# Edits to a nanobody at the helical face of a DinI family protein

An arginine on a target helix stands out at this site: a positive charge beside a greasy patch, within reach of two of the binder's loops. The target is a DinI family protein, possibly one domain of it, and the binder is a nanobody. No laboratory measurement enters this account; the structures and the binding outcomes alike are computational predictions.

Target sequence: MFVELVYDKRNVAQFPKAAEIIKSELTKRVHHLFTTADVRVKPMQTNSLNTDASKSDKEKLNLMLEEADQ

Starting nanobody: QVQLQESGGGLVQAGGSLRLSCAASERSFSISIIGWFRQGPGKEREFAAAISRSVGETYYADSVKGRFTISRDNDKNTVYLQMNSLKPDDTAVYYCAAADILKAVNLAAESGYKYWGQGTQVTVSS

Folding the sequences together gives this model.
């Protein structure tokens, strides 16, 4: 299983190491659910979540990311 | 729910130092970035400094760069702001705030931060 977060680099421009920070935080959260998942980050000008996970497991990933409350 | 508590504010003479603390009530995924903001008398609240909890990368407003140092102690869920060479213009209420970097939209603006402490007063006398 891989989980890739494409993030808008403009939103975190204050941190030159934003990719490292995001990968660290995402890895902790993903590995809480899927301990062996390959976690990837990609700076772009948009936000998306790419994964080969099943529909059910992708739903768990999305709920986990939204659990921090919007 | 994340709760933030500032401490360490007080009265200090110009040229002096203070260390502020920001304690978080729990270790939450939504507190990946801790920032300090300040609001002086009759002024808008402004960004001062921020730190990533996981990596320890820091970012400072130009007005405090070189004088303030932000640091963290993850075992205590606490972030510190060491303020040196204080000036009367540093007089303000200092707020800590938390953001989730995975949902961040501008980590130097108030709108980038979801959770806020109640503030601690810092007064710098001449």
């Amino acid at each position: 299983m891989f989980v890739e977060l494409v993030y808008d680099k403009r939103n975190v421009a204050q941190f030159p190491k934003a990719a490292e920070i995001i990968k660290s935080e995402l890895t902790k959260r993903v590995h809480h659910l899927f301990t062996t998942a390959d976690v990837r980050v990609k700076p772009m000008q948009t936000n998306s979540l790419n994964t080969d996970a099943s529909k059910s497991d992708k739903e768990k990933l999305n709920l986990m990311l939204e659990e921090a409350d919007q | 729910q994340v709760q933030l508590q500032e401490s360490g504010g007080g009265l200090v003479q110009a040229g002096g130092s203070l260390r502020l603390s920001c304690a978080a009530s729990e270790r939450s995924f939504s507190i990946s970035i801790i920032g300090w903001f300040r609001q002086g008398p009759g002024k808008e609240r402004e960004f001062a400094a921020a730190i990533s909890r996981s990596v320890g990368e820091t970012y400072y407003a130009d007005s405090v760069k070189g004088r303030f140092t932000i640091s963290r102690d993850n075992d205590k869920n606490t972030v510190y702001l060491q303020m040196n060479s204080l000036k009367p213009d540093d007089t303000a209420v200092y707020y800590c705030a938390a953001a989730d970097i995975l949902k961040a939209v501008n980590l130097a603006a108030e709108s980038g931060y979801k959770y806020w402490g109640q503030g601690t007063q810092v007064t710098v006398s001449s």

Residues are numbered sequentially along each chain, not by an antibody scheme. The arginine is target R29. In the starting model, binder D100 forms a salt bridge with it, F29 bonds to it through its backbone, and L102 packs against it. Nearby, I101 in CDR3 reaches target V12, I21 and I22, while CDR2 residues E57 and Y59 cover F15 and its neighbors. Each candidate below is made from the incumbent, the best design so far.

## 1. I101E

Binding is evaluated for I101E in CDR3, which is predicted to hurt binding; the incumbent stays. I101 packs on target V12, I21 and I22, all hydrophobic. The model places E101 without confidence. A likely reason is that a charged side chain is a poor substitute for a greasy one here.

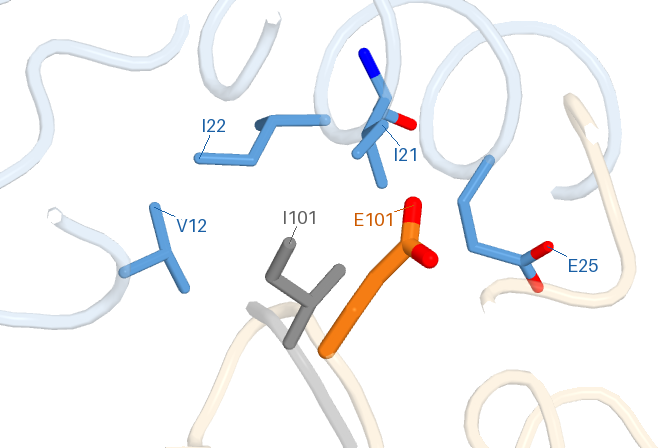
Close-up of I101E with target residues V12, I21, I22 and E25; the old side chain is gray, the new one orange and the target's residues blue. Only one of the repeated predictions is pictured each time, with dashes for its possible hydrogen bonds; the text follows the consensus of the predictions, so the two can differ.

## 2. S52T and V105T

Entry S52T (CDR2) with V105T (CDR3) has a predicted effect favorable for binding, and this candidate becomes the incumbent. S52 touches target I21; T52 reaches both I21 and F15, perhaps because its extra methyl group offers more greasy surface. Residue 105 stays at the margin, near N11, before and after. V55 loses its contact with E20, and I101 its contact with V12. The two edits are not separated, so neither earns sole credit.

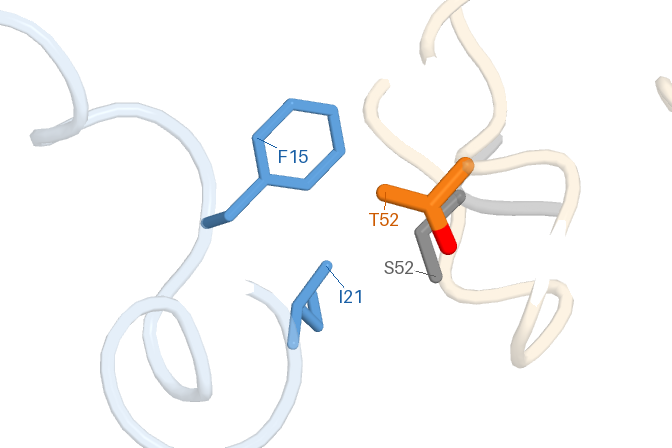
Close-up of S52T with target residues F15 and I21.

## 3. S32G and L102M

With S32G (CDR1) and L102M (CDR3) on the binder, predicted binding is down against the incumbent, which stays. S32 packs on target E25, whereas G32, with no side chain, makes no lasting contact. L102 packs on I22, L26 and R29; M102 leaves all three and only grazes L5 and L65. Lost packing at both positions may explain the decline, though the shares are unknown.

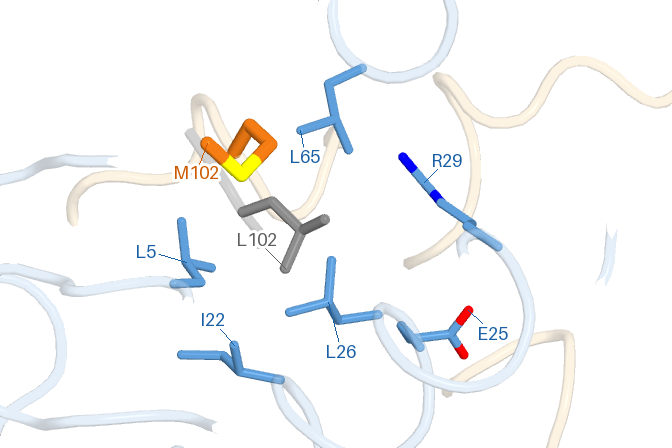
Close-up of L102M with target residues L5, I22, E25, L26, R29 and L65.

## 4. S54N and I101Y

If the incumbent is edited by S54N (CDR2) and I101Y (CDR3), it is predicted to bind the target much less strongly; the incumbent stays. S54 hydrogen-bonds to target E25, and I101 packs on I21, I22 and E25. Neither replacement is placed reliably by the model. Tyrosine is bulkier and more polar than isoleucine, which may suit the greasy patch poorly, but the pairing leaves the blame shared.

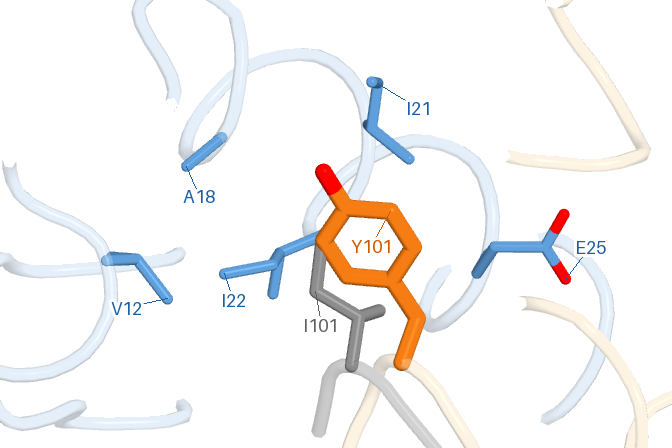
Close-up of I101Y with target residues V12, A18, I21, I22 and E25.

## 5. S32T

Binding is evaluated for S32T in CDR1, which is predicted to help binding; the candidate becomes the incumbent. Both S32 and T32 pack on target E25, so the listed contacts do not account for the gain. Threonine's additional methyl group may fill the space a little better. As a lone edit, it takes the credit itself.

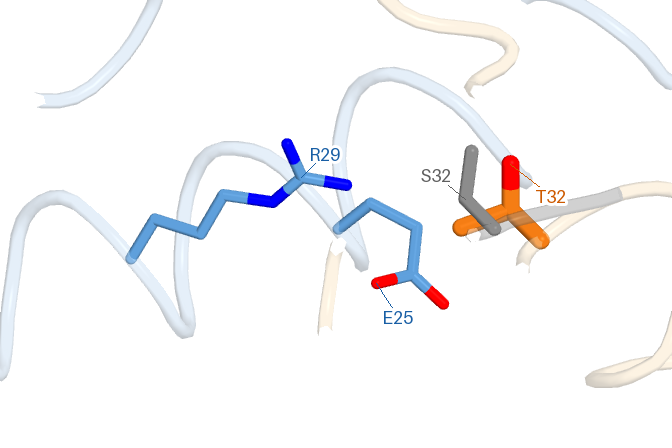
Close-up of S32T with target residues E25 and R29.

## 6. L102V and A108L

Entry L102V with A108L, both in CDR3, has a predicted effect favorable for binding, and this candidate becomes the incumbent. V102 keeps its contact with target R29 but gives up I22 and L26. Residue 108 packs on Q14 either way. Meanwhile A104 gains packing on Y7 and a backbone hydrogen bond to N47, while L107 loses V12. The smaller valine may let the loop settle differently, but the pair cannot be untangled.

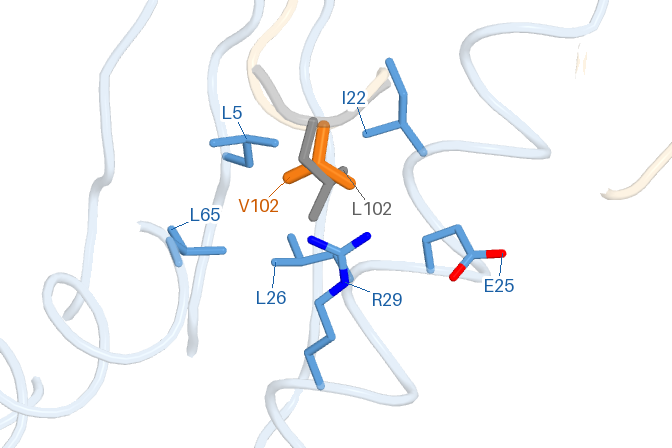
Close-up of L102V with target residues L5, I22, E25, L26, R29 and L65.

## 7. S30I and E57Y

With S30I (CDR1) and E57Y (CDR2) on the binder, predicted binding is far down against the incumbent, which stays. The side chain of S30 hydrogen-bonds to the backbone of target A68; I30 cannot, and merely skirts R29. E57 packs on F15 and K17 and bonds to K17's backbone. Y57 gains P16 and I21 but loses F15 and that bond. Three further polar links disappear: F29 to R29, A104 to N47 and K114 to D69. The loss of polar contacts is a plausible cause, shared between the edits.

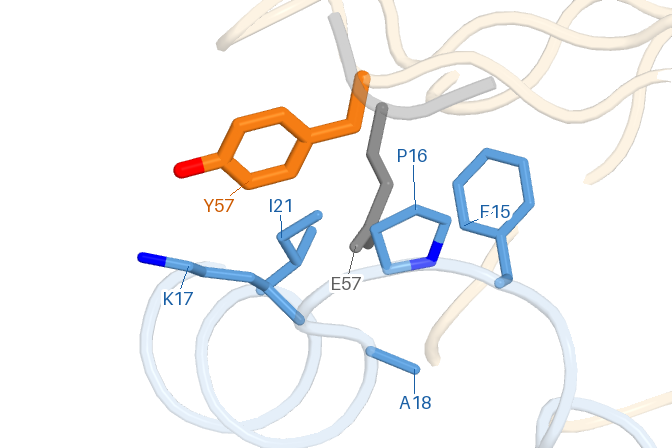
Close-up of E57Y with target residues F15, P16, K17, A18 and I21.

## 8. A104I and K114I

If the incumbent is edited by A104I and K114I, both in CDR3, it is predicted to bind the target much less strongly; the incumbent stays. I104 touches more of the target than A104 did, adding D8 and I22, yet it drops the backbone bond to N47. K114 forms a salt bridge with D69, which uncharged I114 cannot replace. Added bulk at 104 and lost charge at 114 are both possible reasons.

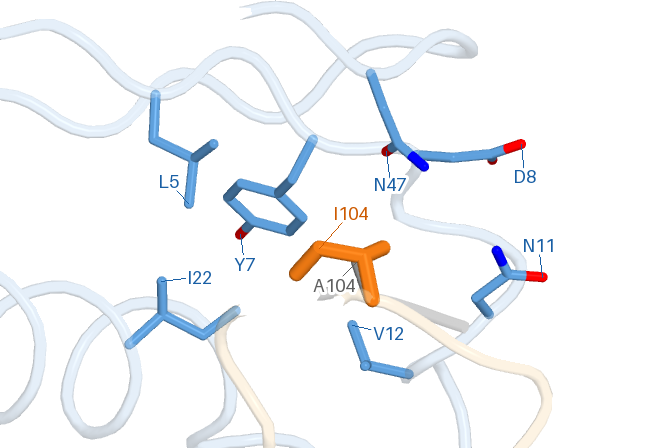
Close-up of A104I with target residues L5, Y7, D8, N11, V12, I22 and N47.

## 9. V102L and T105N

Binding is evaluated for V102L with T105N, both in CDR3, which is predicted to hurt binding; the incumbent stays. L102 recovers packing on target I22 and L26 while keeping R29, and residue 105 remains at the edge of N11. Against that, A104 loses both Y7 and its N47 bond, and I33 loses F15. The larger leucine may disturb its neighbors, though T105N could contribute.

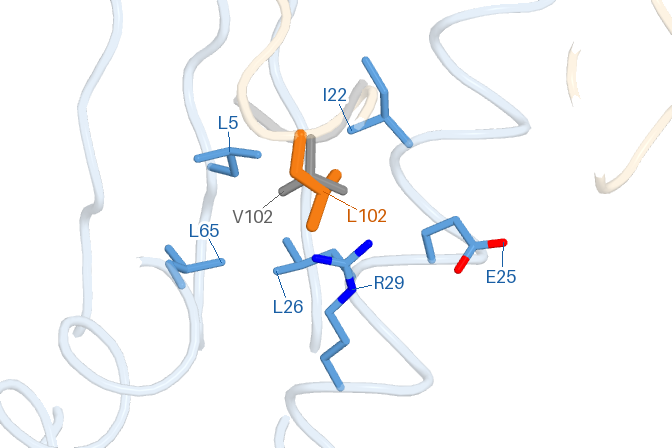
Close-up of V102L with target residues L5, I22, E25, L26, R29 and L65.

## 10. T52S and R53L

Entry T52S with R53L, both in CDR2, has a predicted effect unfavorable for binding, and the incumbent stays. T52 packs on target F15 and I21; S52 loses F15 and keeps only a faint touch on I21, consistent with its missing methyl group. Residue 53 has no lasting contact in either form. K103 gains a backbone bond to N47, while K114 loses its salt bridge with D69.

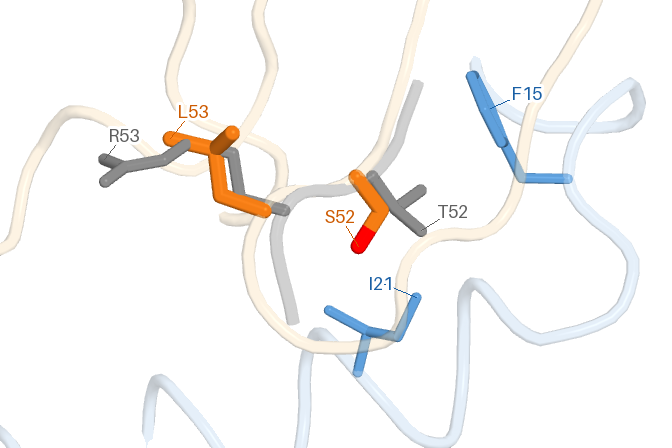
Close-up of T52S and R53L with target residues F15 and I21.

## 11. Y59N and D100E

With Y59N (CDR2) and D100E (CDR3) on the binder, predicted binding is far down against the incumbent, which stays. Y59 packs on target Q14 and F15, and D100 pairs with R29 despite lying close to the like charge of D69. Neither new side chain has a dependable position. Asparagine lacks tyrosine's aromatic ring, and glutamate, though equally charged, is longer than aspartate; either change could matter.

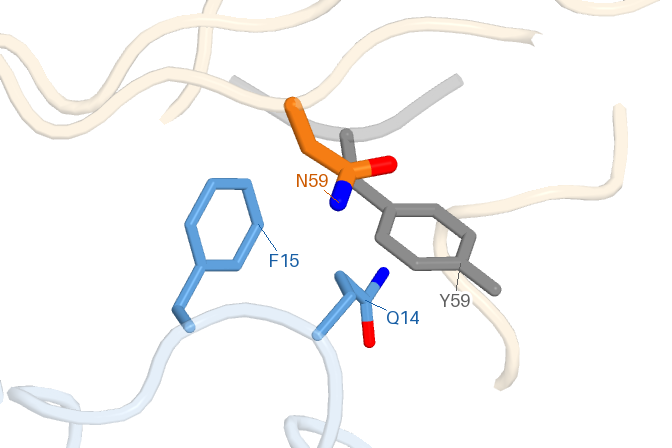
Close-up of Y59N with target residues Q14 and F15.

## 12. E57S and V102L

If the incumbent is edited by E57S (CDR2) and V102L (CDR3), it is predicted to bind the target less strongly; the incumbent stays. S57 gives up packing on target F15 and K17, and its side chain bonds to P16's backbone instead of K17's. L102 regains I22 and L26, but A104 again loses Y7 and the N47 bond. Serine's small, uncharged side chain may be a weak replacement beside K17, though both edits are implicated.

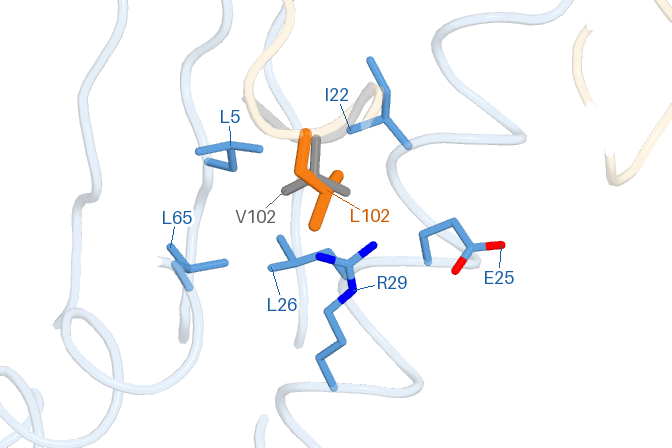
Close-up of V102L with target residues L5, I22, E25, L26, R29 and L65.

## 13. E57L and I101L

Binding is evaluated for E57L (CDR2) with I101L (CDR3), which is predicted to hurt binding badly; the incumbent stays. L57 swaps packing on target F15 and K17, and the bond to K17's backbone, for I21 alone. I101 packs on A18, I21 and I22, of which L101 keeps only I21. Leucine cannot supply glutamate's charge or hydrogen bond, but the loss at 101 may weigh as much.

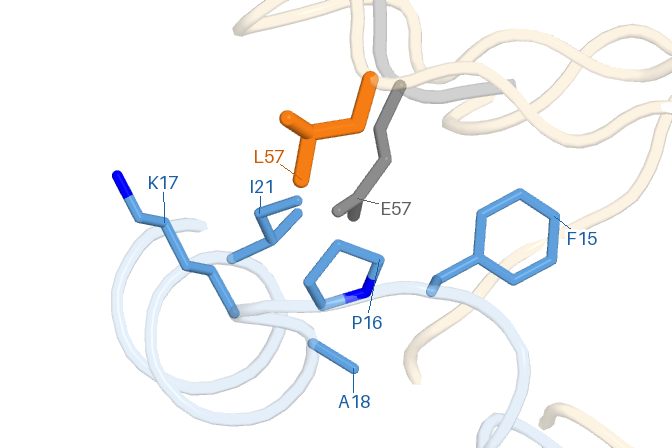
Close-up of E57L with target residues F15, P16, K17, A18 and I21.

## 14. Y59P

Entry Y59P in CDR2 has a predicted effect unfavorable for binding, and the incumbent stays. P59 still packs on target Q14 and F15, but without an aromatic ring, which may make the contact poorer. Elsewhere, R53 gains a salt bridge with E25 while sitting near the like charge of R29, and A104 loses its bond to N47.

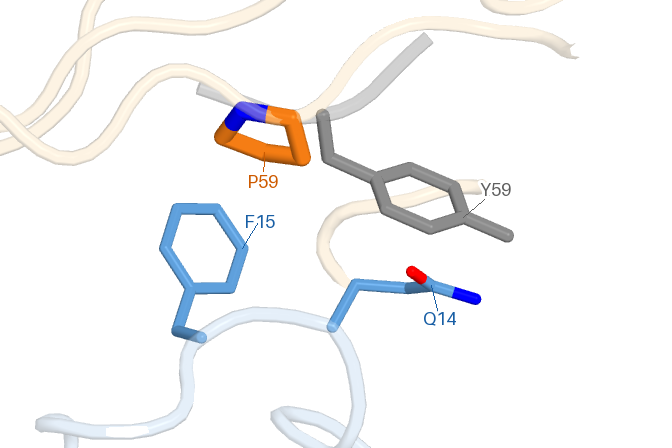
Close-up of Y59P with target residues Q14 and F15.

## 15. A104R

With A104R on the binder, in CDR3, predicted binding is far down against the incumbent, which stays. R104 looks richer in contacts: it packs on target L5, Y7 and N47, and its side chain bonds to the backbones of V6 and S48. It keeps the backbone bond to N11 but loses the one to N47. The contacts alone do not explain so large a drop; the cost of fitting a long, charged side chain where alanine sat is one possibility.

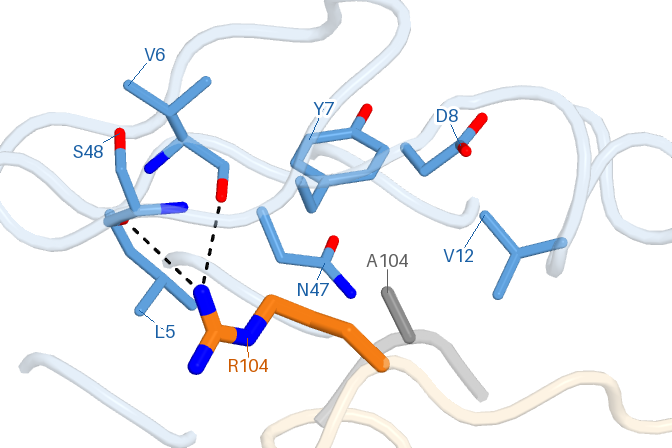
Close-up of A104R with target residues L5, V6, Y7, D8, V12, N47 and S48.

## 16. T32S and V102L

If the incumbent is edited by T32S (CDR1) and V102L (CDR3), it is predicted to bind the target less strongly; the incumbent stays. S32 no longer holds target E25, perhaps for want of threonine's methyl group. L102 gains I22 and L26, while A104 loses Y7 and N47, and S30 loses its packing on A68.

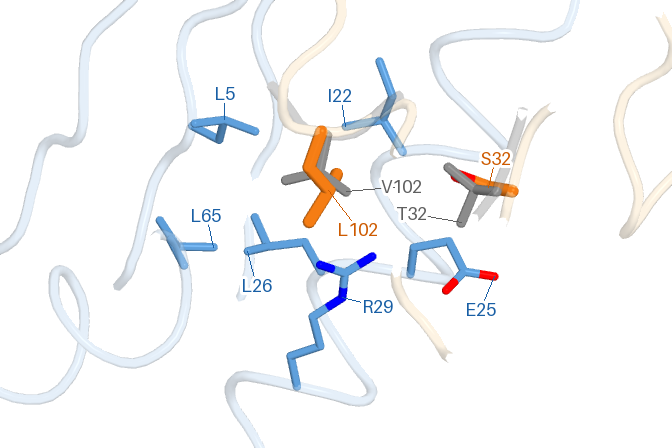
Close-up of V102L and T32S with target residues L5, I22, E25, L26, R29 and L65.

## 17. F29L and S30Y

Binding is evaluated for F29L with S30Y, both in CDR1, which is predicted to help binding; the candidate becomes the incumbent. L29 keeps the backbone bond to target R29. S30's contacts with A68 give way to Y30 packing on R29 and E67, with its side chain bonding to M64's backbone. V102 gains I22 and K103 a backbone bond to N47, while K103 and K114 lose salt bridges with D69. Tyrosine's large aromatic side chain may suit R29, but F29L came with it.

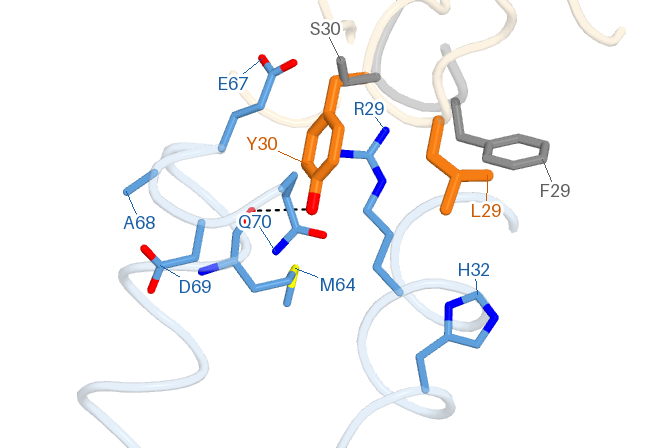
Close-up of S30Y and F29L with target residues R29, H32, M64, E67, A68, D69 and Q70.

## The overall best

The last candidate is the overall best, predicted to bind far more strongly than the starting design. It carries F29L, S30Y, S32T, S52T, L102V, V105T and A108L.

Final nanobody: QVQLQESGGGLVQAGGSLRLSCAASERSLYITIIGWFRQGPGKEREFAAAITRSVGETYYADSVKGRFTISRDNDKNTVYLQMNSLKPDDTAVYYCAAADIVKATNLLAESGYKYWGQGTQVTVSS

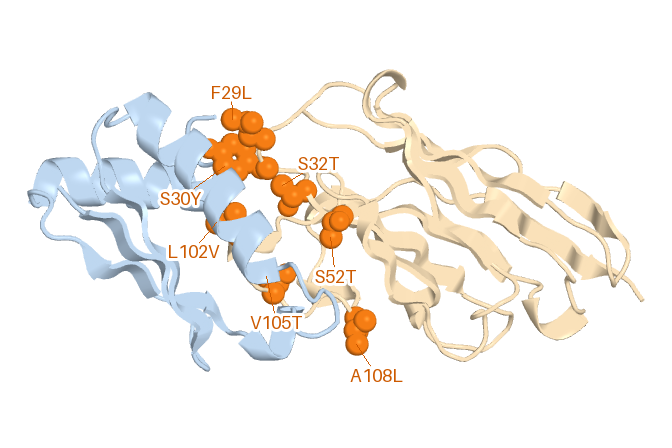
The whole final complex, with the target pale blue, the binder pale orange and the side chains that differ from the start shown as orange spheres.

## What this target wants from a binder

The predictions favor a greasy residue at 101 against A18 and I22. Isoleucine is the best tried: glutamate alone is worse, and tyrosine and leucine appear only in losing pairs. At 102, valine is favored over leucine, even though leucine touches more of the target; every test of this, however, included another edit.

Around R29, the final model combines D100's negative charge with Y30's aromatic ring. Keeping aspartate at 100 is prudent, although glutamate was tried only alongside Y59N. At 32, threonine is favored over serine by a lone edit. At 52 the same preference appears, but only in pairs.

Near F15 and K17, the predictions favor glutamate at 57, whose replacements all lost in company, and tyrosine at 59, where proline alone is worse. At 104, a small alanine is favored: arginine alone is far worse, and isoleucine fell in a pair. A104's backbone bond to N47 disappears in many losing candidates, so it seems worth protecting. The K114 salt bridge with D69 looks less essential, since the final design lacks it.

The main things to avoid are charge at 101, bulk at 104 and the loss of the ring at 59. More contacts do not guarantee a better predicted binder.